Target, a DUF2795 domain-containing protein from Micromonosporaceae: MRFSPHFLKYLHPEIFPAQRDTLISAAIKAGAPDEVLEKLGAVDSQEEFTLRRLAQALAETRLSESR

Starting nanobody: QVQLVETGGGLVQPGGSLRLSCTASGFISSNNSATWYRQAPGKQRELVAVIFSSGNSANYTDSVRGRFTISRDNTKNMVYLQMNSLKPEDTAVYYCNVGNSNSWGQGTQVTVSS

Structure prediction before any mutation:
């Protein structure tokens, strides 16, 4: 199975695990668009995300928005 | 390529307020986010606040939420940080940035001390 979520363009695996504010800062430096930054802003600020956990959290946020 | 100048820092007592300003010159697009960071002695630079290019929303580090407000005026290429209810823990040099710029200004010192 190929795992290639859109946010990996802006968040290198080397930065993980990381908390929300670190992820946002890295994404900004990588040139992430507002859509990515806004979604990162919505995740739990205290969780230390692995790459897999972040992918899950962002997918959950997208499902919530579609309702 | 972007020139950044931070102003508005100073010495204030706990509970006081300051308003920081950031002038961004050079090439700047209304499609860029704008960000405030801070760096206290012996610590790494940390995110304080980001305002997205739409201007509709902002995100804040937890320790400043409810006390600090980031705003922007794209017609003047200005970014602001209103800091209320200041605490000694907010003591740091504050830096702004826009988009993914690798350029940094000198920052502005904020010192909160009784």
């Amino acid at each position: 199975m190929r795992f290639s979520p859109h946010f990996l363009k802006y968040l290198h695996p080397e930065i993980f695990p990381a908390q929300r504010d670190t992820l946002i800062s890295a994404a900004i430096k990588a040139g992430a668009p507002d859509e990515v930054l806004e979604k990162l802003g919505a995740v739990d600020s205290q969780e230390e995300f692995t790459l897999r956990r972040l992918a899950q959290a962002l997918a959950e946020t997208r499902l919530s928005e579609s309702r | 390529q972007v020139q950044l100048v931070e102003t508005g820092g100073g010495l204030v007592q706990p509970g006081g307020s300051l308003r920081l300003s950031c002038t961004a010159s050079g090439f700047i697009s209304s499609n860029n986010s704008a960000t405030w960071y801070r760096q206290a002695p012996g610590k790494q630079r940390e995110l304080v606040a980001v305002i997205f290019s739409s201007g509709n929303s902002a995100n804040y580090t937890d320790s400043v939420r409810g006390r600090f407000t980031i705003s922007r005026d794209n017609t003047k290429n200005m970014v602001y940080l209103q800091m209320n209810s200041l605490k000694p823990e907010d003591t740091a040099v504050y830096y702004c940035n826009v988009g993914n710029s690798n350029s940094w200004g000198q920052g502005t010192q904020v010192t909160v001390s009784s």

The site was largely helical, running from Arg20 to Gly41 of the target and on to a loop at Ser45 and Gln46. It offered hydrophobic side chains (Ile24, Ile28, Leu37) among charged ones (Arg20, Asp21, Lys29, Asp34, Glu38). The nanobody met it with framework residues and its binding loops, chiefly CDR2 and CDR3. Residues are numbered sequentially along each chain, not by an antibody scheme.

All structures and effects on binding were computed, not measured. Each mutant was compared with the parent, meaning the best design up to that point.

The first mutant had arginine in place of Phe52, glycine in place of Ser53, asparagine in place of Ser57 and tyrosine in place of Asn59, all in CDR2. It was a predicted loser by a wide margin, with no reliable pose. In the parent, Phe52 lay against the target's Asp34, Leu37 and Glu38, and Ser53 hydrogen-bonded to Asp34. Losing these contacts may have mattered, but no replacement could be blamed individually.

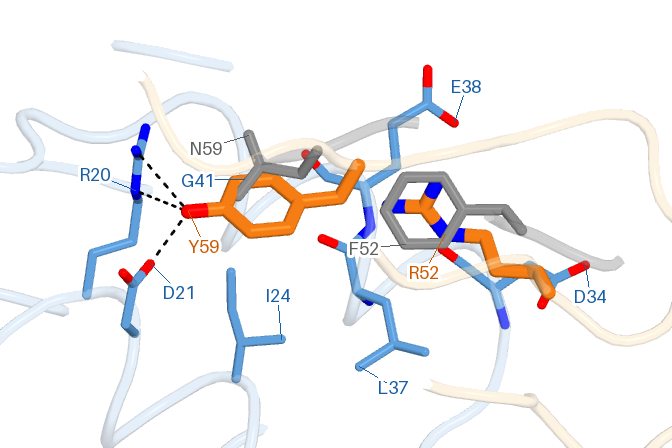
Tyrosine in place of Asn59 and arginine in place of Phe52, with old side chains gray, new ones orange and target residues, including Arg20, Ile24, Asp34 and Leu37, blue. In every panel, a dashed line is a polar contact in that particular model; only those that persist from model to model count as bonds in the text.

With asparagine in place of Ser33, in CDR1, predicted binding improved. Serine had only grazed the target's Ile28, Asp34 and Leu37, whereas asparagine packed against Leu37. The extra reach apparently outweighed the loss of a backbone hydrogen bond from the binder's Ser54 to the target's Asp34. This mutant became the parent.

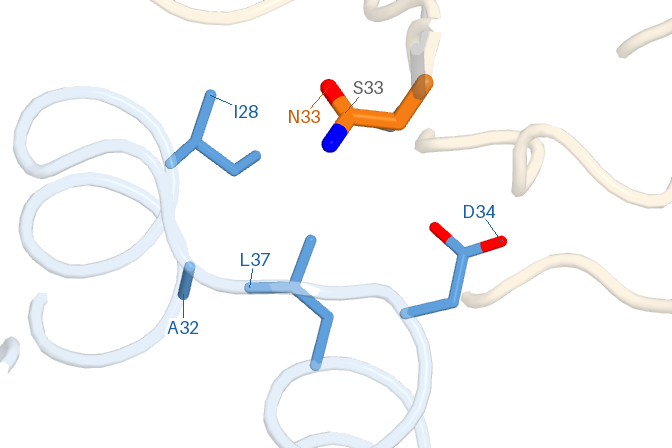
Asparagine in place of Ser33, with the target's Ile28, Asp34 and Leu37.

The mutant with valine in place of Thr35, also in CDR1, underperformed the parent in the prediction. Exchanging a hydroxyl for a methyl turned a faint contact with the target's Ile28 into packing. That would ordinarily seem favorable, so the contacts did not explain the result.

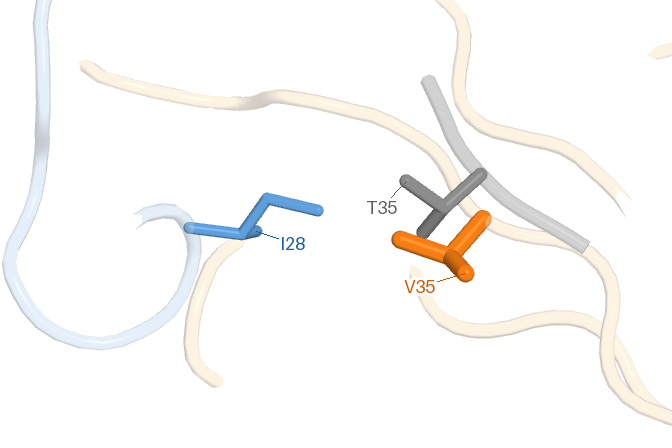
Valine in place of Thr35, with the target's Ile28.

Owing to phenylalanine in place of Asn59, the modelled complex strengthened. Asparagine had packed only against the target's Gly41, while the ring also reached Arg20 and Ile24. Glycine leaves room for a flat ring, and isoleucine offers it a nonpolar partner. This probably repaid the loss of hydrogen bonds from the binder's Tyr60 and Thr61 to the target's Arg20 and Asp21. Phe59 was carried forward.

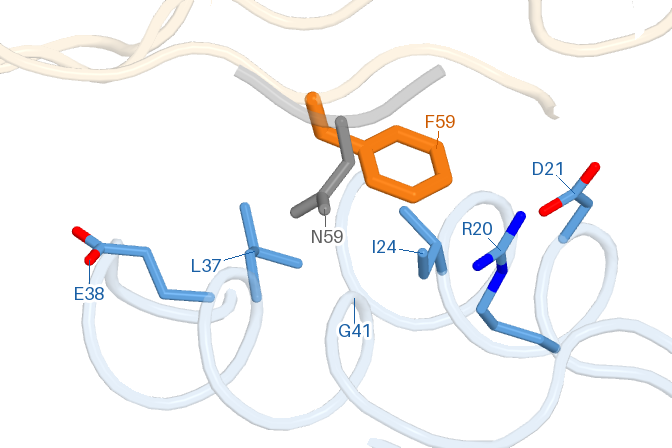
Phenylalanine in place of Asn59, with the target's Arg20, Ile24 and Gly41.

The next mutant combined alanine in place of Asn31, proline in place of Asn32, glutamate in place of Ser53 and aspartate in place of Asn56. It was a predicted winner. Binder positions 31, 32 and 56 made no lasting target contact before or after. Glu53 kept the backbone hydrogen bond to the target's Asp34, but lost serine's side-chain bond and brought a like charge close. Meanwhile, the binder's Asn33 gained a hydrogen bond to Asp34, perhaps through a change in loop shape. The credit could not be divided, and all four replacements entered the parent.

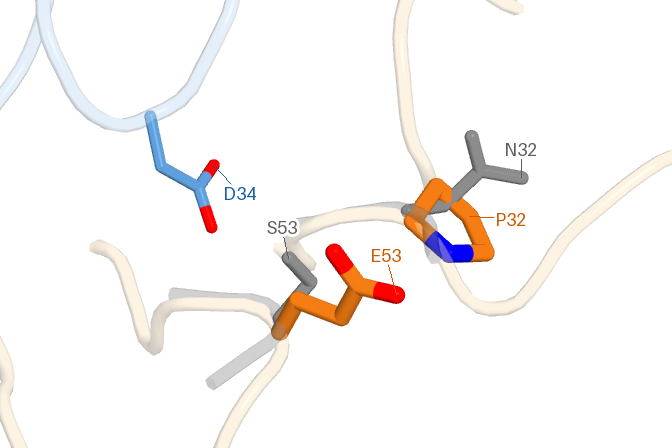
Glutamate in place of Ser53 and proline in place of Asn32, with the target's Asp34.

With tryptophan in place of Asn100, in CDR3, predicted binding became much worse. Asparagine had rested against the target's Lys29 and Gly31, but tryptophan kept only Lys29. Contacts appeared elsewhere, yet the binder's Asn33 lost its bond to the target's Asp34. The large ring may have fitted this helix end poorly and disturbed the binder's seating.

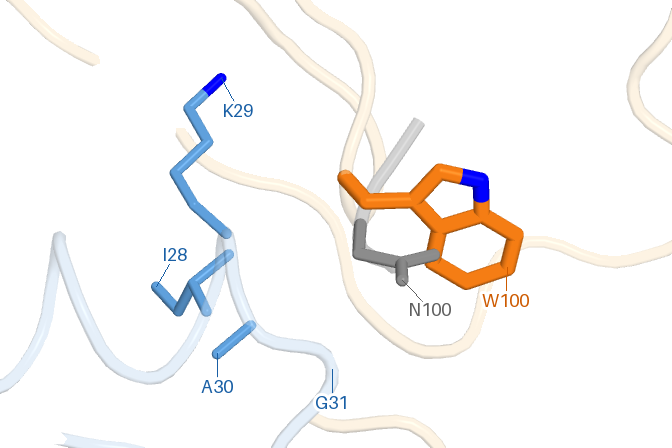
Tryptophan in place of Asn100, with the target's Lys29 and Gly31.

A mutant with tyrosine in place of Asn33, glycine in place of Asp56, leucine in place of Ser57 and asparagine in place of Phe59 fell far below the parent in predicted binding. It had no dependable pose. Both the amide that bonded to the target's Asp34 and the ring over its Ile24 were gone, although their separate costs could not be read here.

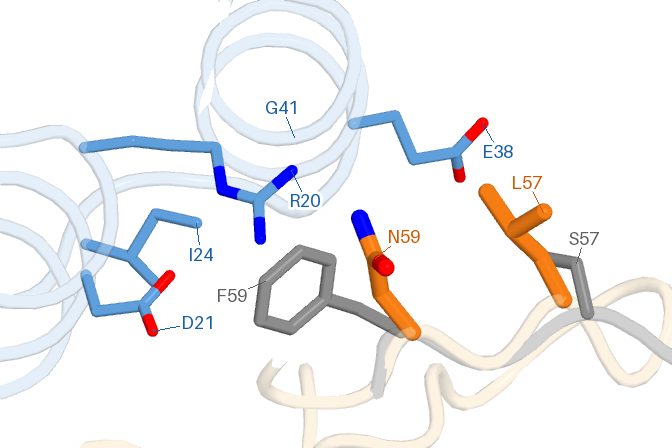
Asparagine in place of Phe59 and leucine in place of Ser57, laid onto the parent's pose, with the target's Arg20, Ile24, Glu38 and Gly41.

Threonine in place of Asn33 weakened the modelled complex. The shorter, branched side chain made no hydrogen bond to the target's Asp34 and only brushed it and Leu37. New contacts from the binder's Val50, Ser54 and Phe59 evidently did not compensate. Being polar seemed insufficient without asparagine's reach.

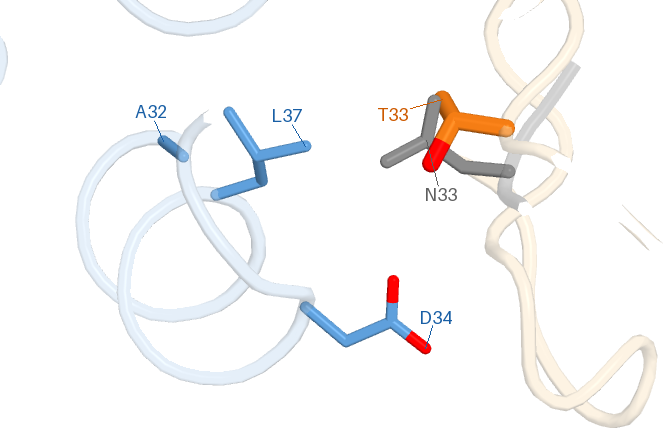
Threonine in place of Asn33, with the target's Asp34 and Leu37.

Another mutant restored four starting residues: asparagine in place of Pro32, Asp56 and Phe59, and serine in place of Glu53. It was a heavy loser in predicted binding. Ser53 regained its side-chain bond to the target's Asp34, and Asn59 hydrogen-bonded to the target's Arg20 and Gly41 backbone. However, the ring's packing on Ile24 disappeared, as did the bond from the binder's Asn33 to Asp34. Additional hydrogen bonds did not guarantee a better design.

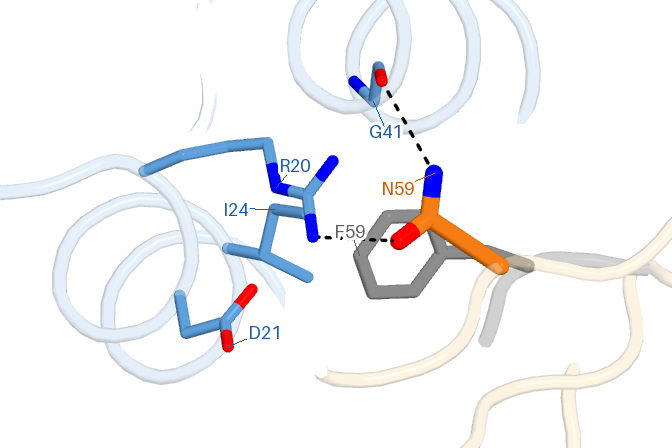
Asparagine in place of Phe59, with the target's Arg20, Ile24 and Gly41.

When proline stood in place of Glu53, predicted binding dropped sharply. The like-charge pairing with the target's Asp34 was removed, but so was the backbone hydrogen bond, leaving only a glancing contact. Proline has no backbone NH to donate and restricts loop shape, either of which could explain the loss.

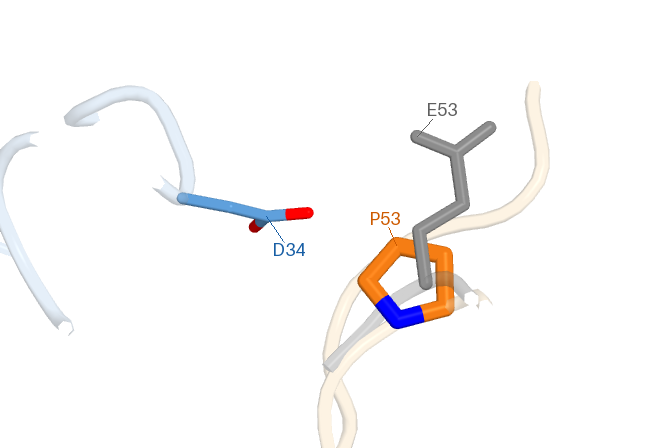
Proline in place of Glu53, with the target's Asp34.

The mutant with tyrosine in place of Asn33, proline in place of Glu53, asparagine in place of Gly55 and asparagine in place of Phe59 was predicted to bind far less well than the parent. No convincing pose emerged. It lacked the groups that had bonded to the target's Asp34 from positions 33 and 53, as well as the ring at 59. The effect of changing Gly55, which had no stable target contact, remained unknown.

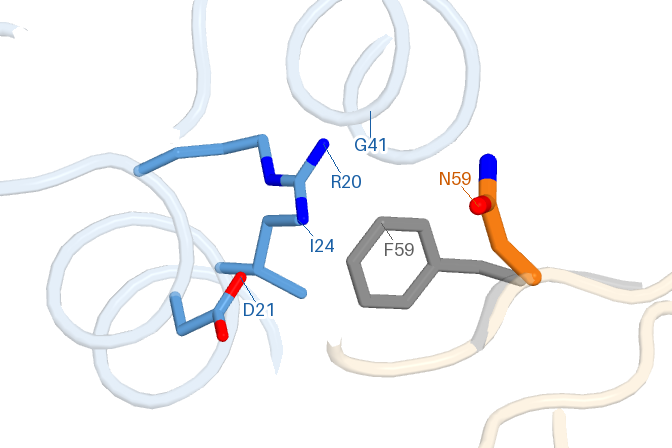
Asparagine in place of Phe59, laid onto the parent's pose, with the target's Arg20, Ile24 and Gly41.

With phenylalanine in place of Asn33, the modelled complex weakened greatly and had no trustworthy pose. The ring could not supply asparagine's hydrogen bond to the target's Asp34, and was probably too large for the space beside it.

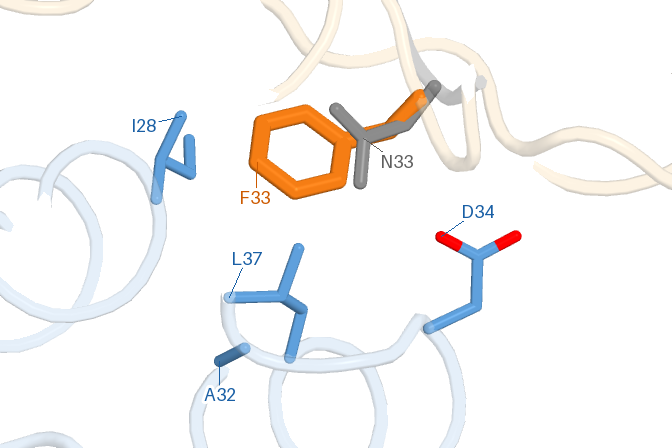
Phenylalanine in place of Asn33, laid onto the parent's pose, with the target's Ile28, Asp34 and Leu37.

Tyrosine in place of Asn33, on its own, was a predicted loser by a large margin, again without a settled pose. Its hydroxyl can donate a hydrogen bond, but from much farther out than asparagine's amide, which suggested that size mattered near the target's Asp34. This replacement alone could have accounted for the earlier combinations containing it.

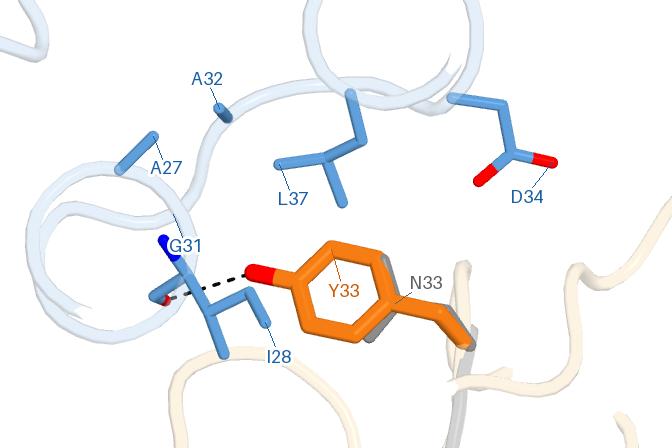
Tyrosine in place of Asn33, with the target's Ile28, Asp34 and Leu37.

With phenylalanine in place of Asn33, isoleucine in place of Phe52, glutamine in place of Glu53 and serine in place of Asn100, predicted binding got far worse. The parent's contacts around the target's Asp34 and Lys29 gave way to an uncertain pose. Since Phe33 had done as much alone, little could be learned about the other replacements.

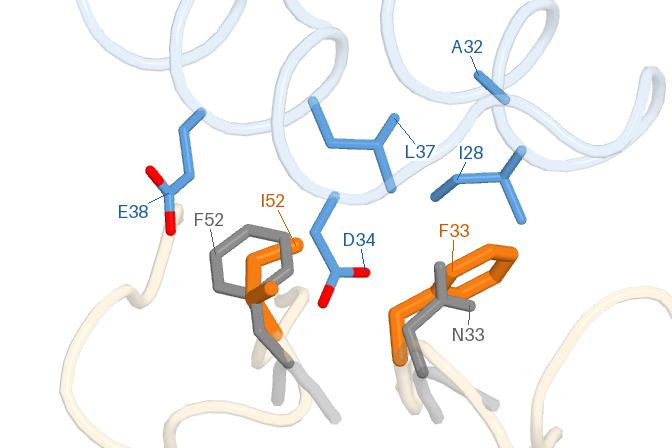
Isoleucine in place of Phe52 and phenylalanine in place of Asn33, with the target's Ile28, Asp34, Leu37 and Glu38.

The mutant with leucine in place of Ser57 trailed the parent badly in the prediction. Serine had scarcely met the target's Glu38, while leucine packed against it. Contacts were gained elsewhere too, but the binder's Asn33 lost its bond to the target's Asp34. That loss, or a nonpolar group crowding a carboxylate, may have been the cost.

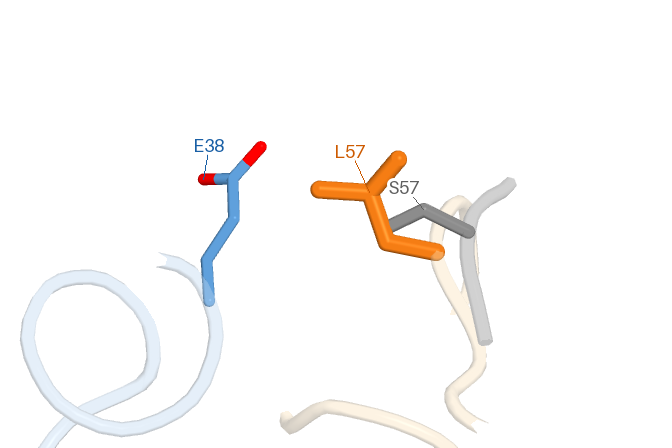
Leucine in place of Ser57, with the target's Glu38.

Owing to arginine in place of Glu53, the modelled complex weakened. A positive charge might have been expected to suit the target's Asp34, and arginine did pack against it and keep the backbone hydrogen bond. No salt bridge formed, however, and the binder's Asn33 again lost its bond, which may have outweighed any relief of repulsion.

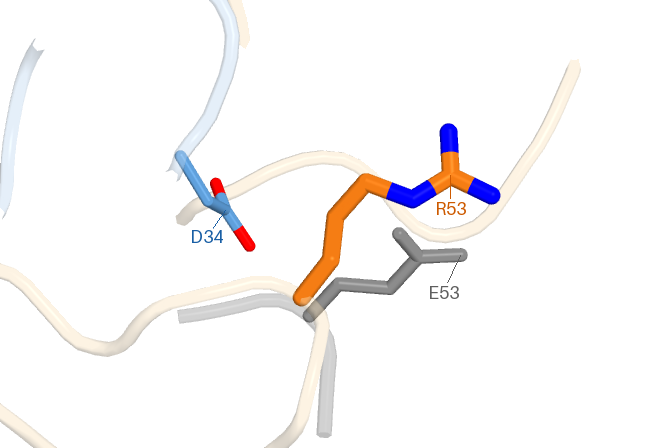
Arginine in place of Glu53, with the target's Asp34.

A further mutant had isoleucine in place of Asn33, valine in place of Thr35, threonine in place of Phe52 and tryptophan in place of Phe59. It was a predicted loser by a long way, and its pose shifted. Ile33 packed on the target's Leu37 without bonding to Asp34, Val35 met Ile28, and Thr52 kept only Asp34. Trp59 left the target's Arg20 and Ile24 for Leu37 and Glu38, while staying on Gly41. The binder's Asp62 also lost its salt bridge to Arg20. No single cause could be isolated.

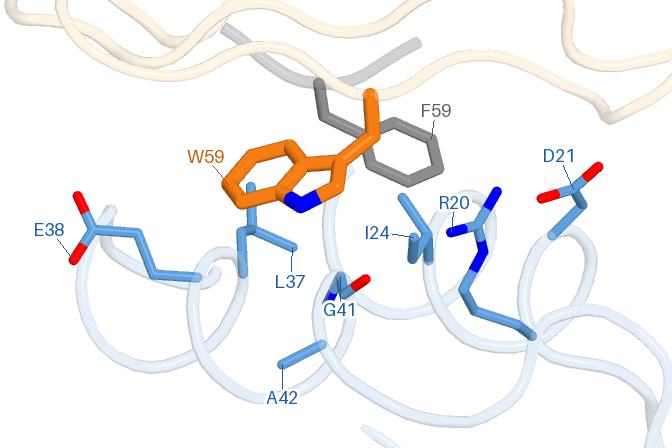
Tryptophan in place of Phe59, with the target's Arg20, Ile24, Leu37, Glu38 and Gly41.

With leucine in place of Thr35, tyrosine in place of Phe52, aspartate in place of Glu53 and isoleucine in place of Asn100, predicted binding fell steeply. The replacements altered residues facing the target's Ile28, Asp34, Leu37 and Lys29 together, and without a credible pose the contacts offered no explanation.

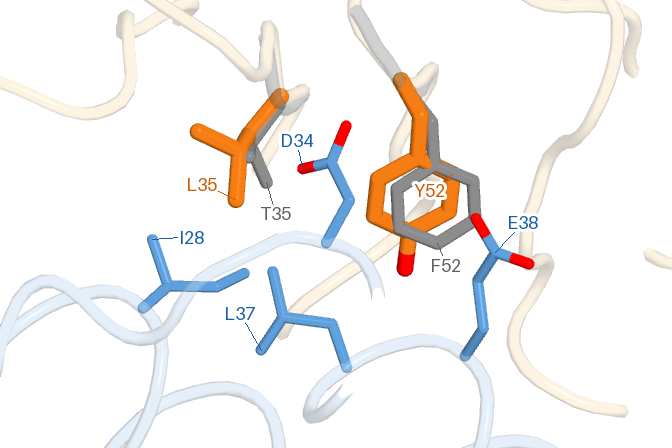
Tyrosine in place of Phe52 and leucine in place of Thr35, laid onto the parent's pose, with the target's Ile28, Asp34, Leu37 and Glu38.

The best design overall therefore carried Ala31, Pro32, Asn33, Glu53, Asp56 and Phe59. Its interface was modelled with confidence, and it was predicted to bind far better than the starting nanobody.

Final nanobody: QVQLVETGGGLVQPGGSLRLSCTASGFISSAPNATWYRQAPGKQRELVAVIFESGDSAFYTDSVRGRFTISRDNTKNMVYLQMNSLKPEDTAVYYCNVGNSNSWGQGTQVTVSS

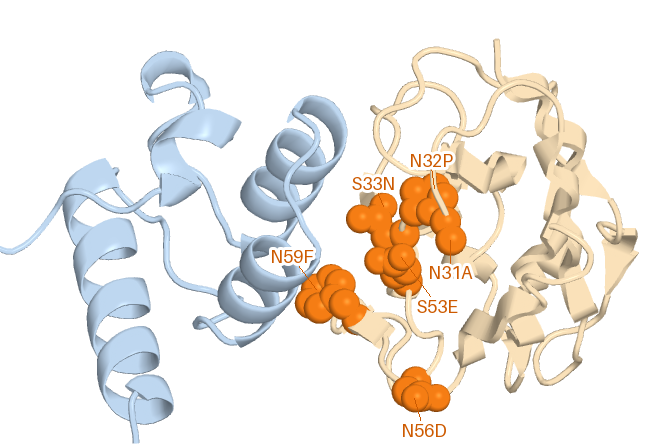
The final complex, with the target pale blue, the binder pale orange and side chains that differ from the start as orange spheres.

The predictions favored a binder that held the target's Asp34 through an asparagine side chain at position 33 and the backbone at position 53, and covered Arg20, Ile24 and Gly41 with phenylalanine at 59. The rest of the interface came from starting residues, mostly not varied alone. Phe52 lay over the target's Asp34, Leu37 and Glu38, and the compact Asn100 against Lys29 and Gly31. In the framework, Leu47 packed on the target's Asp21 and Ile24, Thr61 on Asp21, and Asp62 paired with Arg20 and Ser45.

The predictions went against aromatic rings or threonine at binder position 33, valine at 35, proline or arginine at 53, leucine at 57 and tryptophan at 100. They tolerated the binder's Glu53 near the target's Asp34, and did not favor added packing or opposite charge that came with the loss of Asn33's hydrogen bond.